User: The target is a DUF3861 family protein from Pseudomonadota. Its site is mostly helical, with some loop and strand residues, and the binder is a nanobody.

Target sequence: MQMRQYRYRVTLEQLTDSHGVPTDRKPLQFEVGNHDDIISVVTWIRSRGDFSSQAEAAAFGVGLKLFGGAILANKDDPLLSSFLPQLYQFVKDFKAGSSDIQGKE

Starting nanobody: QVQLVQSGGGLVQAGGSLRLSCAASVRLNEAYFVGWYRQAPGKQRELVADISGDGSTKYADSGKGRFTISRDNAKNTVYLQMNRLKPEDTAVYYCHALNVPHMLDDAWGQGTQVTVSS

Co-folded model of the target and the binder:
């Protein structure tokens, strides 16, 4: 299988400041690639029941994949590349909680 | 899709040794975790050992000191060397590969029976 990346446009809109006051700030917008179908990953995470809300599961899934993608895109950076083993272990442990693998409960 | 083909199981007397092999259909780069699991009759499948892309290994207590996981990137194969086998090691052994950047695209081998007679 050829290595392929999905392309995403991410928009982050601040709805309120830290005091709950509505804001009118210009949204942060950027385009990024990722090796994974992040929408499918979020759907799968939501089906696991690990999180109390659909929004929480989505934030976790999107965060995980975007953070992981940034790490993978910066293998020449010693700090970022040194985290790869921990990232990979985390993903493995997270997936083990959803299968017949009885490593962690 | 990654396909995993296992070999090396069988019947062995207690105290004996076996080496299990798990050959992958794609190149196993540093993004792959490969692990060995086992399932005895009436029990849940359990981790035996895994090896990360950087070569770091983890072992379950049941096989620690007796089992060694290794990978041969040239042969695209992961091995489980099992020494000083006990009847309690009798189970179906499965290899599992996870390509972390494609986290929904993991694979299991077909399973191989290991039987340790007393």
């Amino acid at each position: 299988m050829q290595m392929r990346q999905y392309r995403y446009r991410v928009t982050l809109e601040q709805l309120t400041d830290s005091h709950g006051v509505p804001t009118d700030r210009k949204p942060l917008q950027f385009e990024v690639g990722n090796h994974d179908d992040i929408i499918s990953v979020v759907t799968w995470i939501r089906s696991r029941g690990d999180f109390s809300s659909q929004a929480e599961a989505a934030a976790f899934g999107v965060g995980l994949k975007l953070f992981g993608g940034a790490i993978l895109a910066n293998k020449d950076d010693p700090l970022l590349s040194s985290f790869l083993p921990q990232l990979y272990q985390f993903v493995k442990d997270f997936k083990a909680g959803s299968s017949d693998i009885q490593g962690k409960e | 899709q990654v396909q995993l083909v296992q070999s090396g199981g069988g019947l062995v007397q207690a105290g004996g040794s076996l080496r299990l092999s798990c050959a992958a259909s794609v190149r196993l780069n540093e993004a792959y975790f490969v692990g060995w699991y086992r399932q005895a009759p009436g029990k849940q499948r359990e981790l035996v050992a895994d090896i990360s892309g950087d070569g770091s290994t983890k072992y379950a207590d049941s096989g620690k000191g007796r089992f060694t996981i290794s990978r041969d990137n040239a042969k695209n194969t992961v091995y489980l060397q099992m020494n000083r086998l006990k009847p309690e090691d009798t189970a179906v052994y499965y290899c599992h590969a996870l390509n972390v950047p494609h986290m929904l695209d993991d694979a299991w081998g077909q399973g191989t029976q290991v039987t340790v007679s007393s």

How do they meet?

Model: The structures are computer models, and every binding effect is predicted from them rather than measured. Numbering runs sequentially along each chain, without an antibody scheme.

The target offers nonpolar side chains, including V41, W44, L64, Y88 and V91, among the lysines K65, K75, K92 and K95. The nanobody's CDR3 loop makes most of the contact, helped by CDR1, CDR2 and the framework. This starting nanobody is the working design until a variant scores above it.

User: What does A31→F + D106→W do?

Model: It scores below the working design. A31 in CDR1 rests against target Y88, and D106 in CDR3 forms a salt bridge with target K95. The variant has no reliable pose, so either the added bulk or the lost negative charge could be responsible.

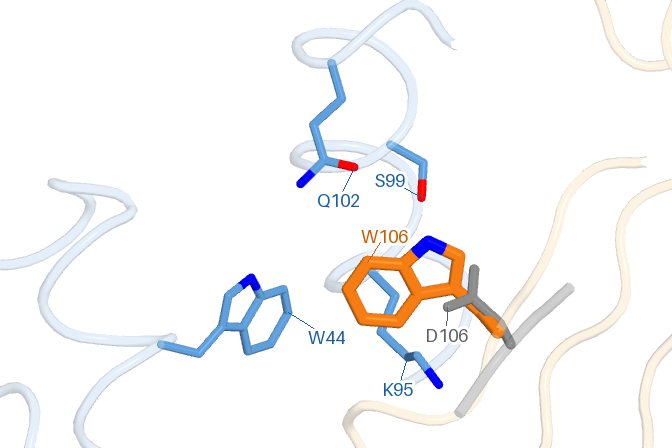
D106→W is shown with target W44, K95, S99 and Q102, the old side chain in gray, the new in orange and target residues in blue. The close-ups each come from a single predicted structure, whose polar contacts are dashed; the text goes by what most predictions agree on, which may be fewer bonds.

User: And M103→I alone?

Model: This variant scores below the working design. M103 in CDR3 nestles among target V41, W44, L64, K65, V91, F94 and K95, with backbone hydrogen bonds to D36 and K95. Shorter, branched isoleucine may fit this particular arrangement less well than flexible methionine, though its placement is uncertain.

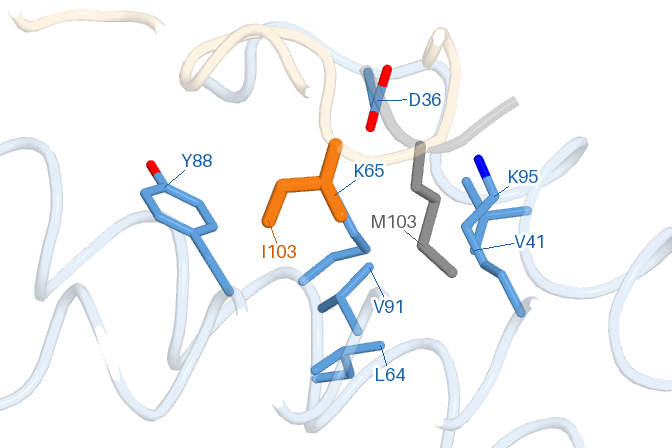
M103→I is shown among target V41, L64, K65 and V91.

User: What about F33→L + M103→W?

Model: The pair scores below the working design. F33 in CDR1 lies against target Y88, Q89 and K92. Leucine gives up that aromatic face, while tryptophan may crowd the methionine's space. No dependable pose emerges to support either explanation.

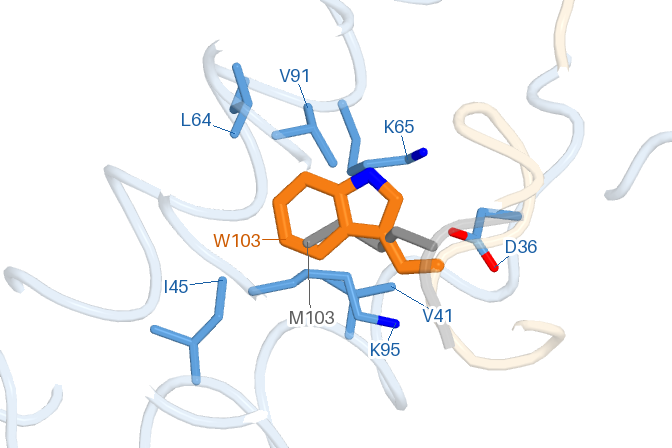
M103→W appears with target V41, I45, L64 and V91.

User: How does L98→Y + P101→G fare?

Model: Its score falls below the working design's. In CDR3, L98 touches target V91, K92 and K95, while P101 meets target H35 and L72 and has a backbone hydrogen bond to K65. Tyrosine adds bulk and glycine may loosen the loop, but the new contacts are unresolved.

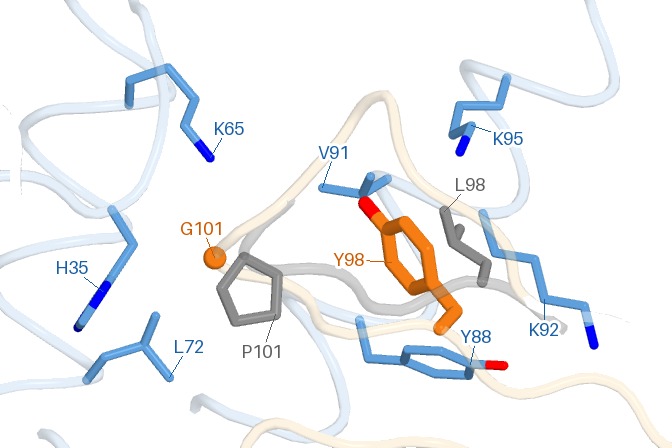
L98→Y + P101→G is drawn with target H35, K65, L72, V91, K92 and K95.

User: What happens with A31→Y + M103→R?

Model: It scores far below the working design. Arginine brings a positive charge to a position surrounded by the target's nonpolar residues and lysines, plausibly a poor match. However, the pose is uncertain, and tyrosine replacing the small alanine beside target Y88 could also contribute.

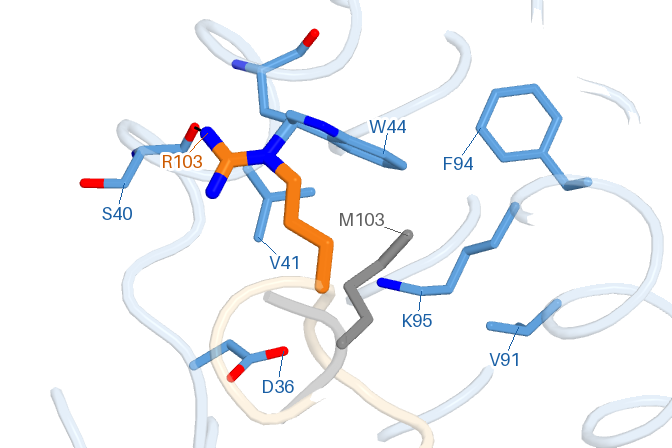
M103→R is shown with target D36, V41, W44, F94 and K95.

User: And F33→Y + L98→R?

Model: This one lands far below the working design. Both original residues touch target K92, and L98 also meets target K95, so arginine may be repelled there. Without a trustworthy pose, the part played by tyrosine's added hydroxyl is unclear.

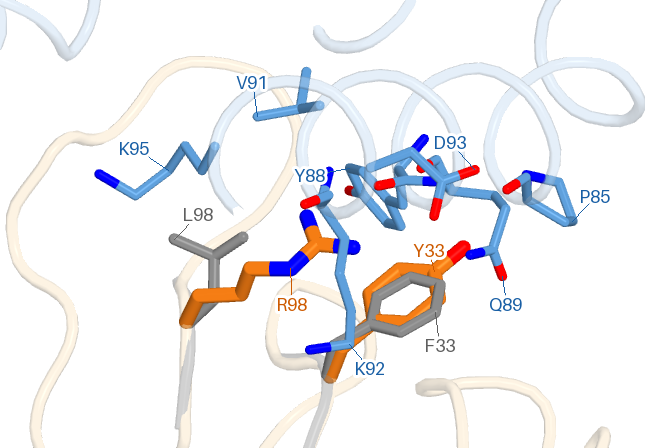
F33→Y + L98→R is laid onto the earlier design's pose, with target Y88, Q89, V91, K92 and K95.

User: What does V100→G + L104→F give?

Model: It gives a score below the working design's. In CDR3, V100 contacts target Y88 and V91, and L104 contacts target S40, V41 and W44. Glycine removes a nonpolar side chain and phenylalanine needs more room. Either might hurt, and the model settles on no clear arrangement.

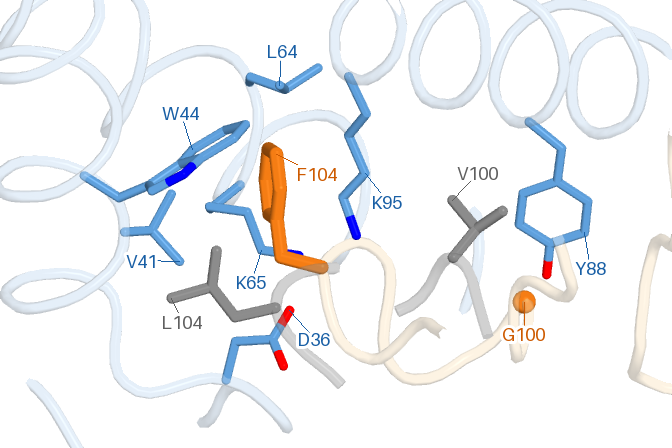
V100→G + L104→F appears with target V41, W44, Y88 and K95.

User: How about F33→I + L98→I?

Model: The variant scores below the working design. Both positions stay hydrophobic, which suggests that shape also matters along the target helix bearing Y88, V91 and K92. Where the isoleucines sit cannot be said with confidence.

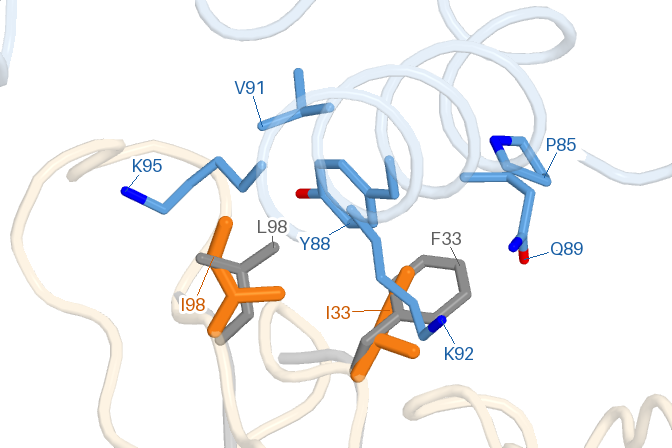
F33→I + L98→I is drawn beside target Y88, Q89, V91 and K92.

User: And E30→P + F33→Y?

Model: Together they score below the working design. E30 in CDR1 forms a salt bridge with target K75, which proline cannot make, and tyrosine adds a polar group to the ring beside target Y88. The pose is too uncertain to explain the drop.

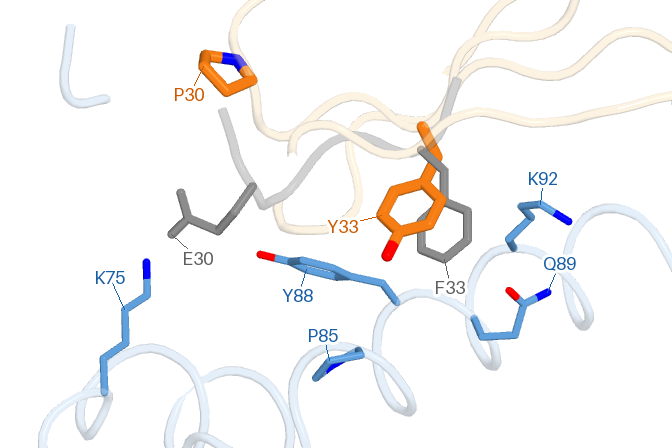
E30→P + F33→Y is shown with target K75, Y88, Q89 and K92.

User: What comes of E30→Y + L98→V?

Model: It comes in below the working design. Tyrosine lacks the charge that pairs with target K75, and valine has less reach than leucine toward target V91, K92 and K95. These remain possible causes, since the variant cannot be placed reliably.

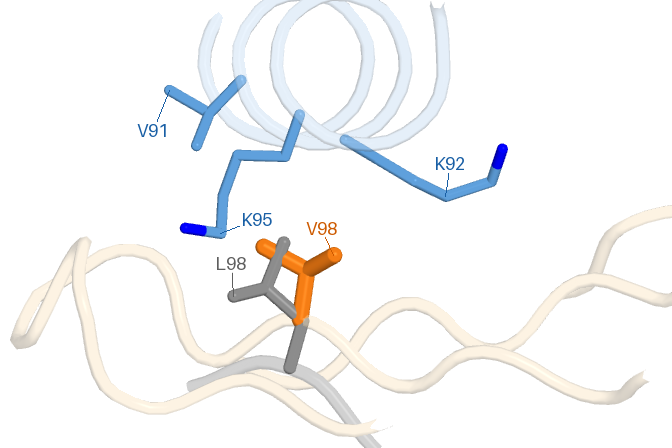
L98→V appears with target V91, K92 and K95.

User: What about D106→N by itself?

Model: That scores below the working design. Asparagine is about the size of aspartate but neutral, so it cannot form the salt bridge with target K95. Although its contacts are unresolved, this isolated mutation suggests that the charge matters.

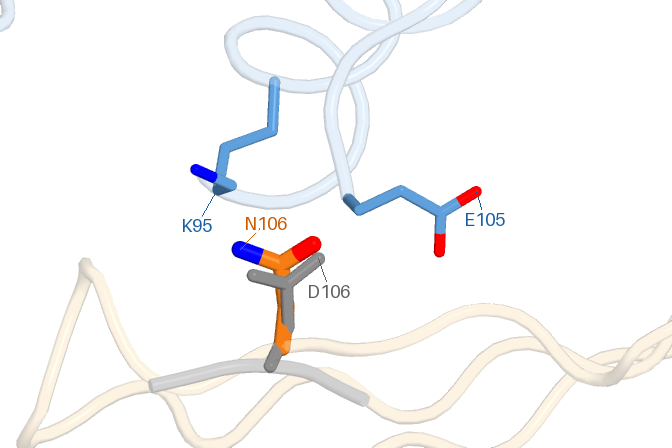
D106→N is drawn with target K95 and E105.

User: And L98→P?

Model: Proline here scores below the working design. It lacks leucine's reach toward target V91, K92 and K95, and it restricts the backbone early in CDR3. With no firm pose, lost packing and a distorted loop are both plausible.

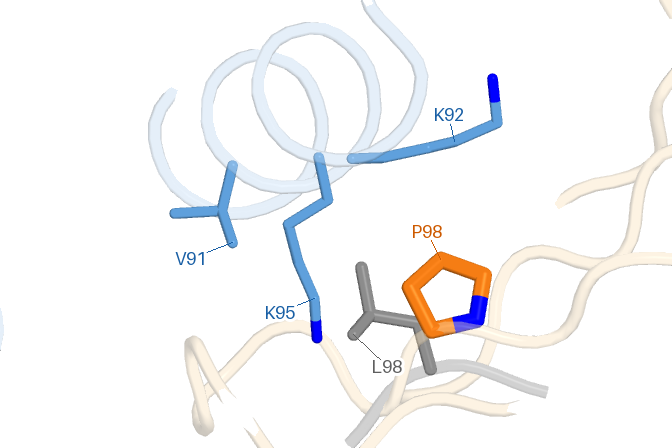
L98→P is shown beside target V91, K92 and K95.

User: How does H102→R do?

Model: It scores above the working design and takes its place. H102 in CDR3 leans on target H35 and hydrogen-bonds to its backbone. Arginine keeps the packing but loses that bond, and binder M103 loses contact with target W44 and F94. These contacts do not explain the gain, though attraction to the nearby target D36 might contribute.

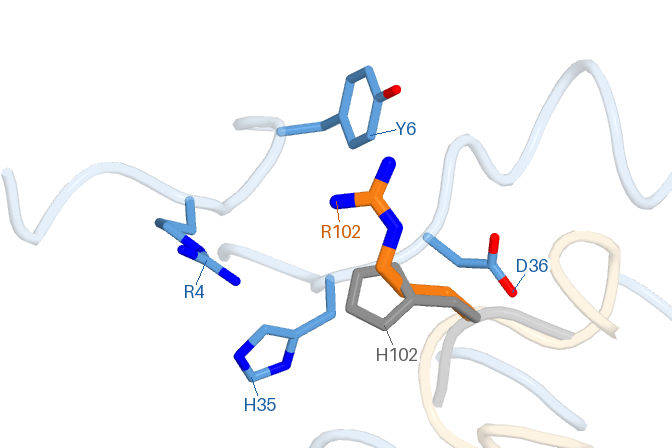
H102→R appears with target R4, Y6, H35 and D36.

User: With R102 carried forward, what does E30→D + D54→Y do?

Model: The variant scores far above the working design, and both mutations are kept. In CDR2, D54 only grazes target P85, whereas Y54 lies against target L84, P85 and Y88. The shorter D30 gives up the salt bridge and merely brushes target K75 and Y88. Binder P101 regains its starting backbone hydrogen bond to target K65, while binder D106 loses its packing against target K95.

An aromatic ring covering a nonpolar patch seems the likeliest benefit, but neither mutation is tested alone.

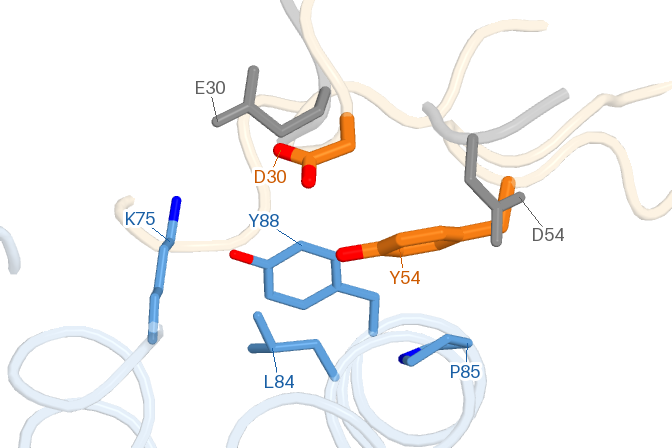
E30→D + D54→Y is drawn with target K75, L84, P85 and Y88.

User: What about L104→P?

Model: It scores far below the working design. Leucine covers the target surface around V41 and W44. Proline probably covers less and may bend the backbone next to binder M103, although the variant yields no dependable pose.

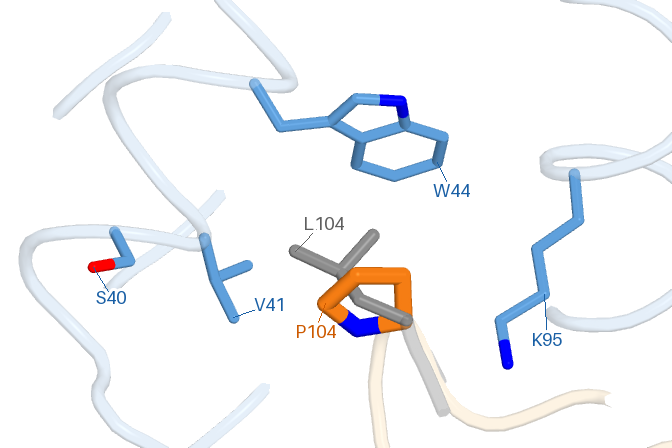
L104→P is shown with target S40, V41, W44 and K95.

User: And F33→W + V100→L?

Model: This pair scores above the working design and is carried forward. The pose shifts: W33 lies against target L84, P85 and Y88, where phenylalanine meets Y88, Q89 and K92. L100 keeps valine's contacts with target Y88 and V91 and adds L87. Binder Y54 trades target P85 and Y88 for K75, while binder L98 gains target Y88 and V91 and leaves K92.

The larger side chains may cover this nonpolar surface more fully, though their contributions cannot be separated.

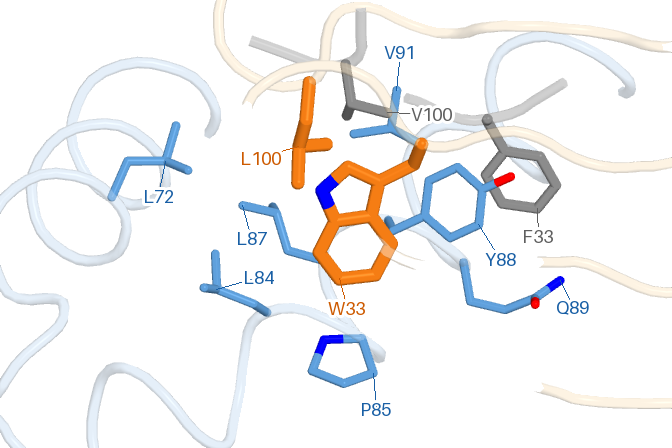
F33→W + V100→L appears with target L84, P85, L87, Y88 and V91.

User: How does P101→A + M103→I compare?

Model: It scores about level with the working design, which stays unchanged. A101 keeps target H35 but loses L72, and I103 keeps target V41, K65 and V91 but loses L64. The backbone hydrogen bonds at both positions persist, and binder D30 gains a salt bridge with target K75, perhaps offsetting the lost packing. Since M103→I alone lowers the starting design's score, its effect seems to depend on its surroundings.

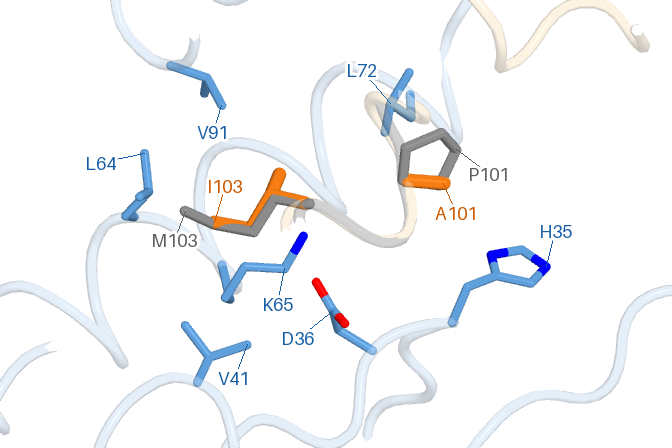
P101→A + M103→I is drawn with target H35, V41, L64, K65, L72 and V91.

User: What happens with D50→S + L98→Q?

Model: The score drops far below the working design's. D50 in CDR2 touches target Y88 and forms a salt bridge with K92, whereas serine holds no lasting contact. Q98 keeps target Y88 and hydrogen-bonds to K95, but loses leucine's packing against V91 and K95. Binder M103 also exchanges packing with target K65 and V91 for W44, F94 and K95. The lost charge pair and the lost nonpolar contact could both be costly.

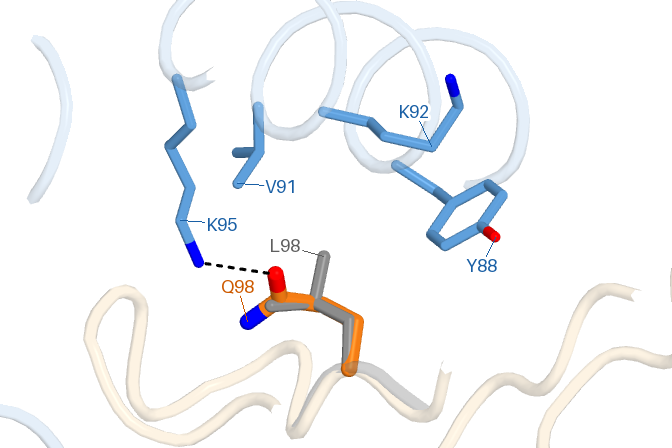
L98→Q is shown with target Y88, V91, K92 and K95.

User: Which design is best overall?

Model: It is the one carrying E30→D + F33→W + D54→Y + V100→L + H102→R. It scores far above the start, and its interface is predicted with confidence.

Final sequence: QVQLVQSGGGLVQAGGSLRLSCAASVRLNDAYWVGWYRQAPGKQRELVADISGYGSTKYADSGKGRFTISRDNAKNTVYLQMNRLKPEDTAVYYCHALNLPRMLDDAWGQGTQVTVSS

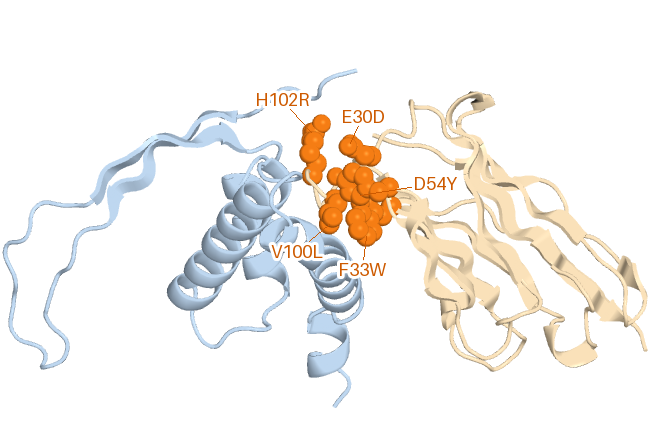
The whole final complex is shown with the target in pale blue, the binder in pale orange and side chains that differ from the start as orange spheres.

User: So what does this target want from a binder?

Model: The predictions favor broad nonpolar coverage of target L84, P85, L87, Y88 and V91, supplied by the aromatic W33 and Y54 and the leucines L98 and L100. The evidence for W33, Y54 and L100 comes from paired mutations. Further along CDR3, they favor hydrophobic side chains at 103 and 104, facing target V41, W44 and L64, and arginine at 102 beside target H35 and D36. Backbone hydrogen bonds tie this loop to target D36, K65 and K95.

Around that core, the favored design pairs acids with lysines: binder D50 with target K92, and binder D106 with target K95. Binder Y37 and K58 add hydrogen bonds to target K92 and Q89 respectively, though neither is varied.

The predictions argue against neutralizing D106 or putting proline at 98 or 104. Paired mutations also caution against arginine at 98 or 103, glycine at 100 or 101, and removing the acid at 50. Every variant that replaces L98 scores below its working design, so leucine remains the favored choice there.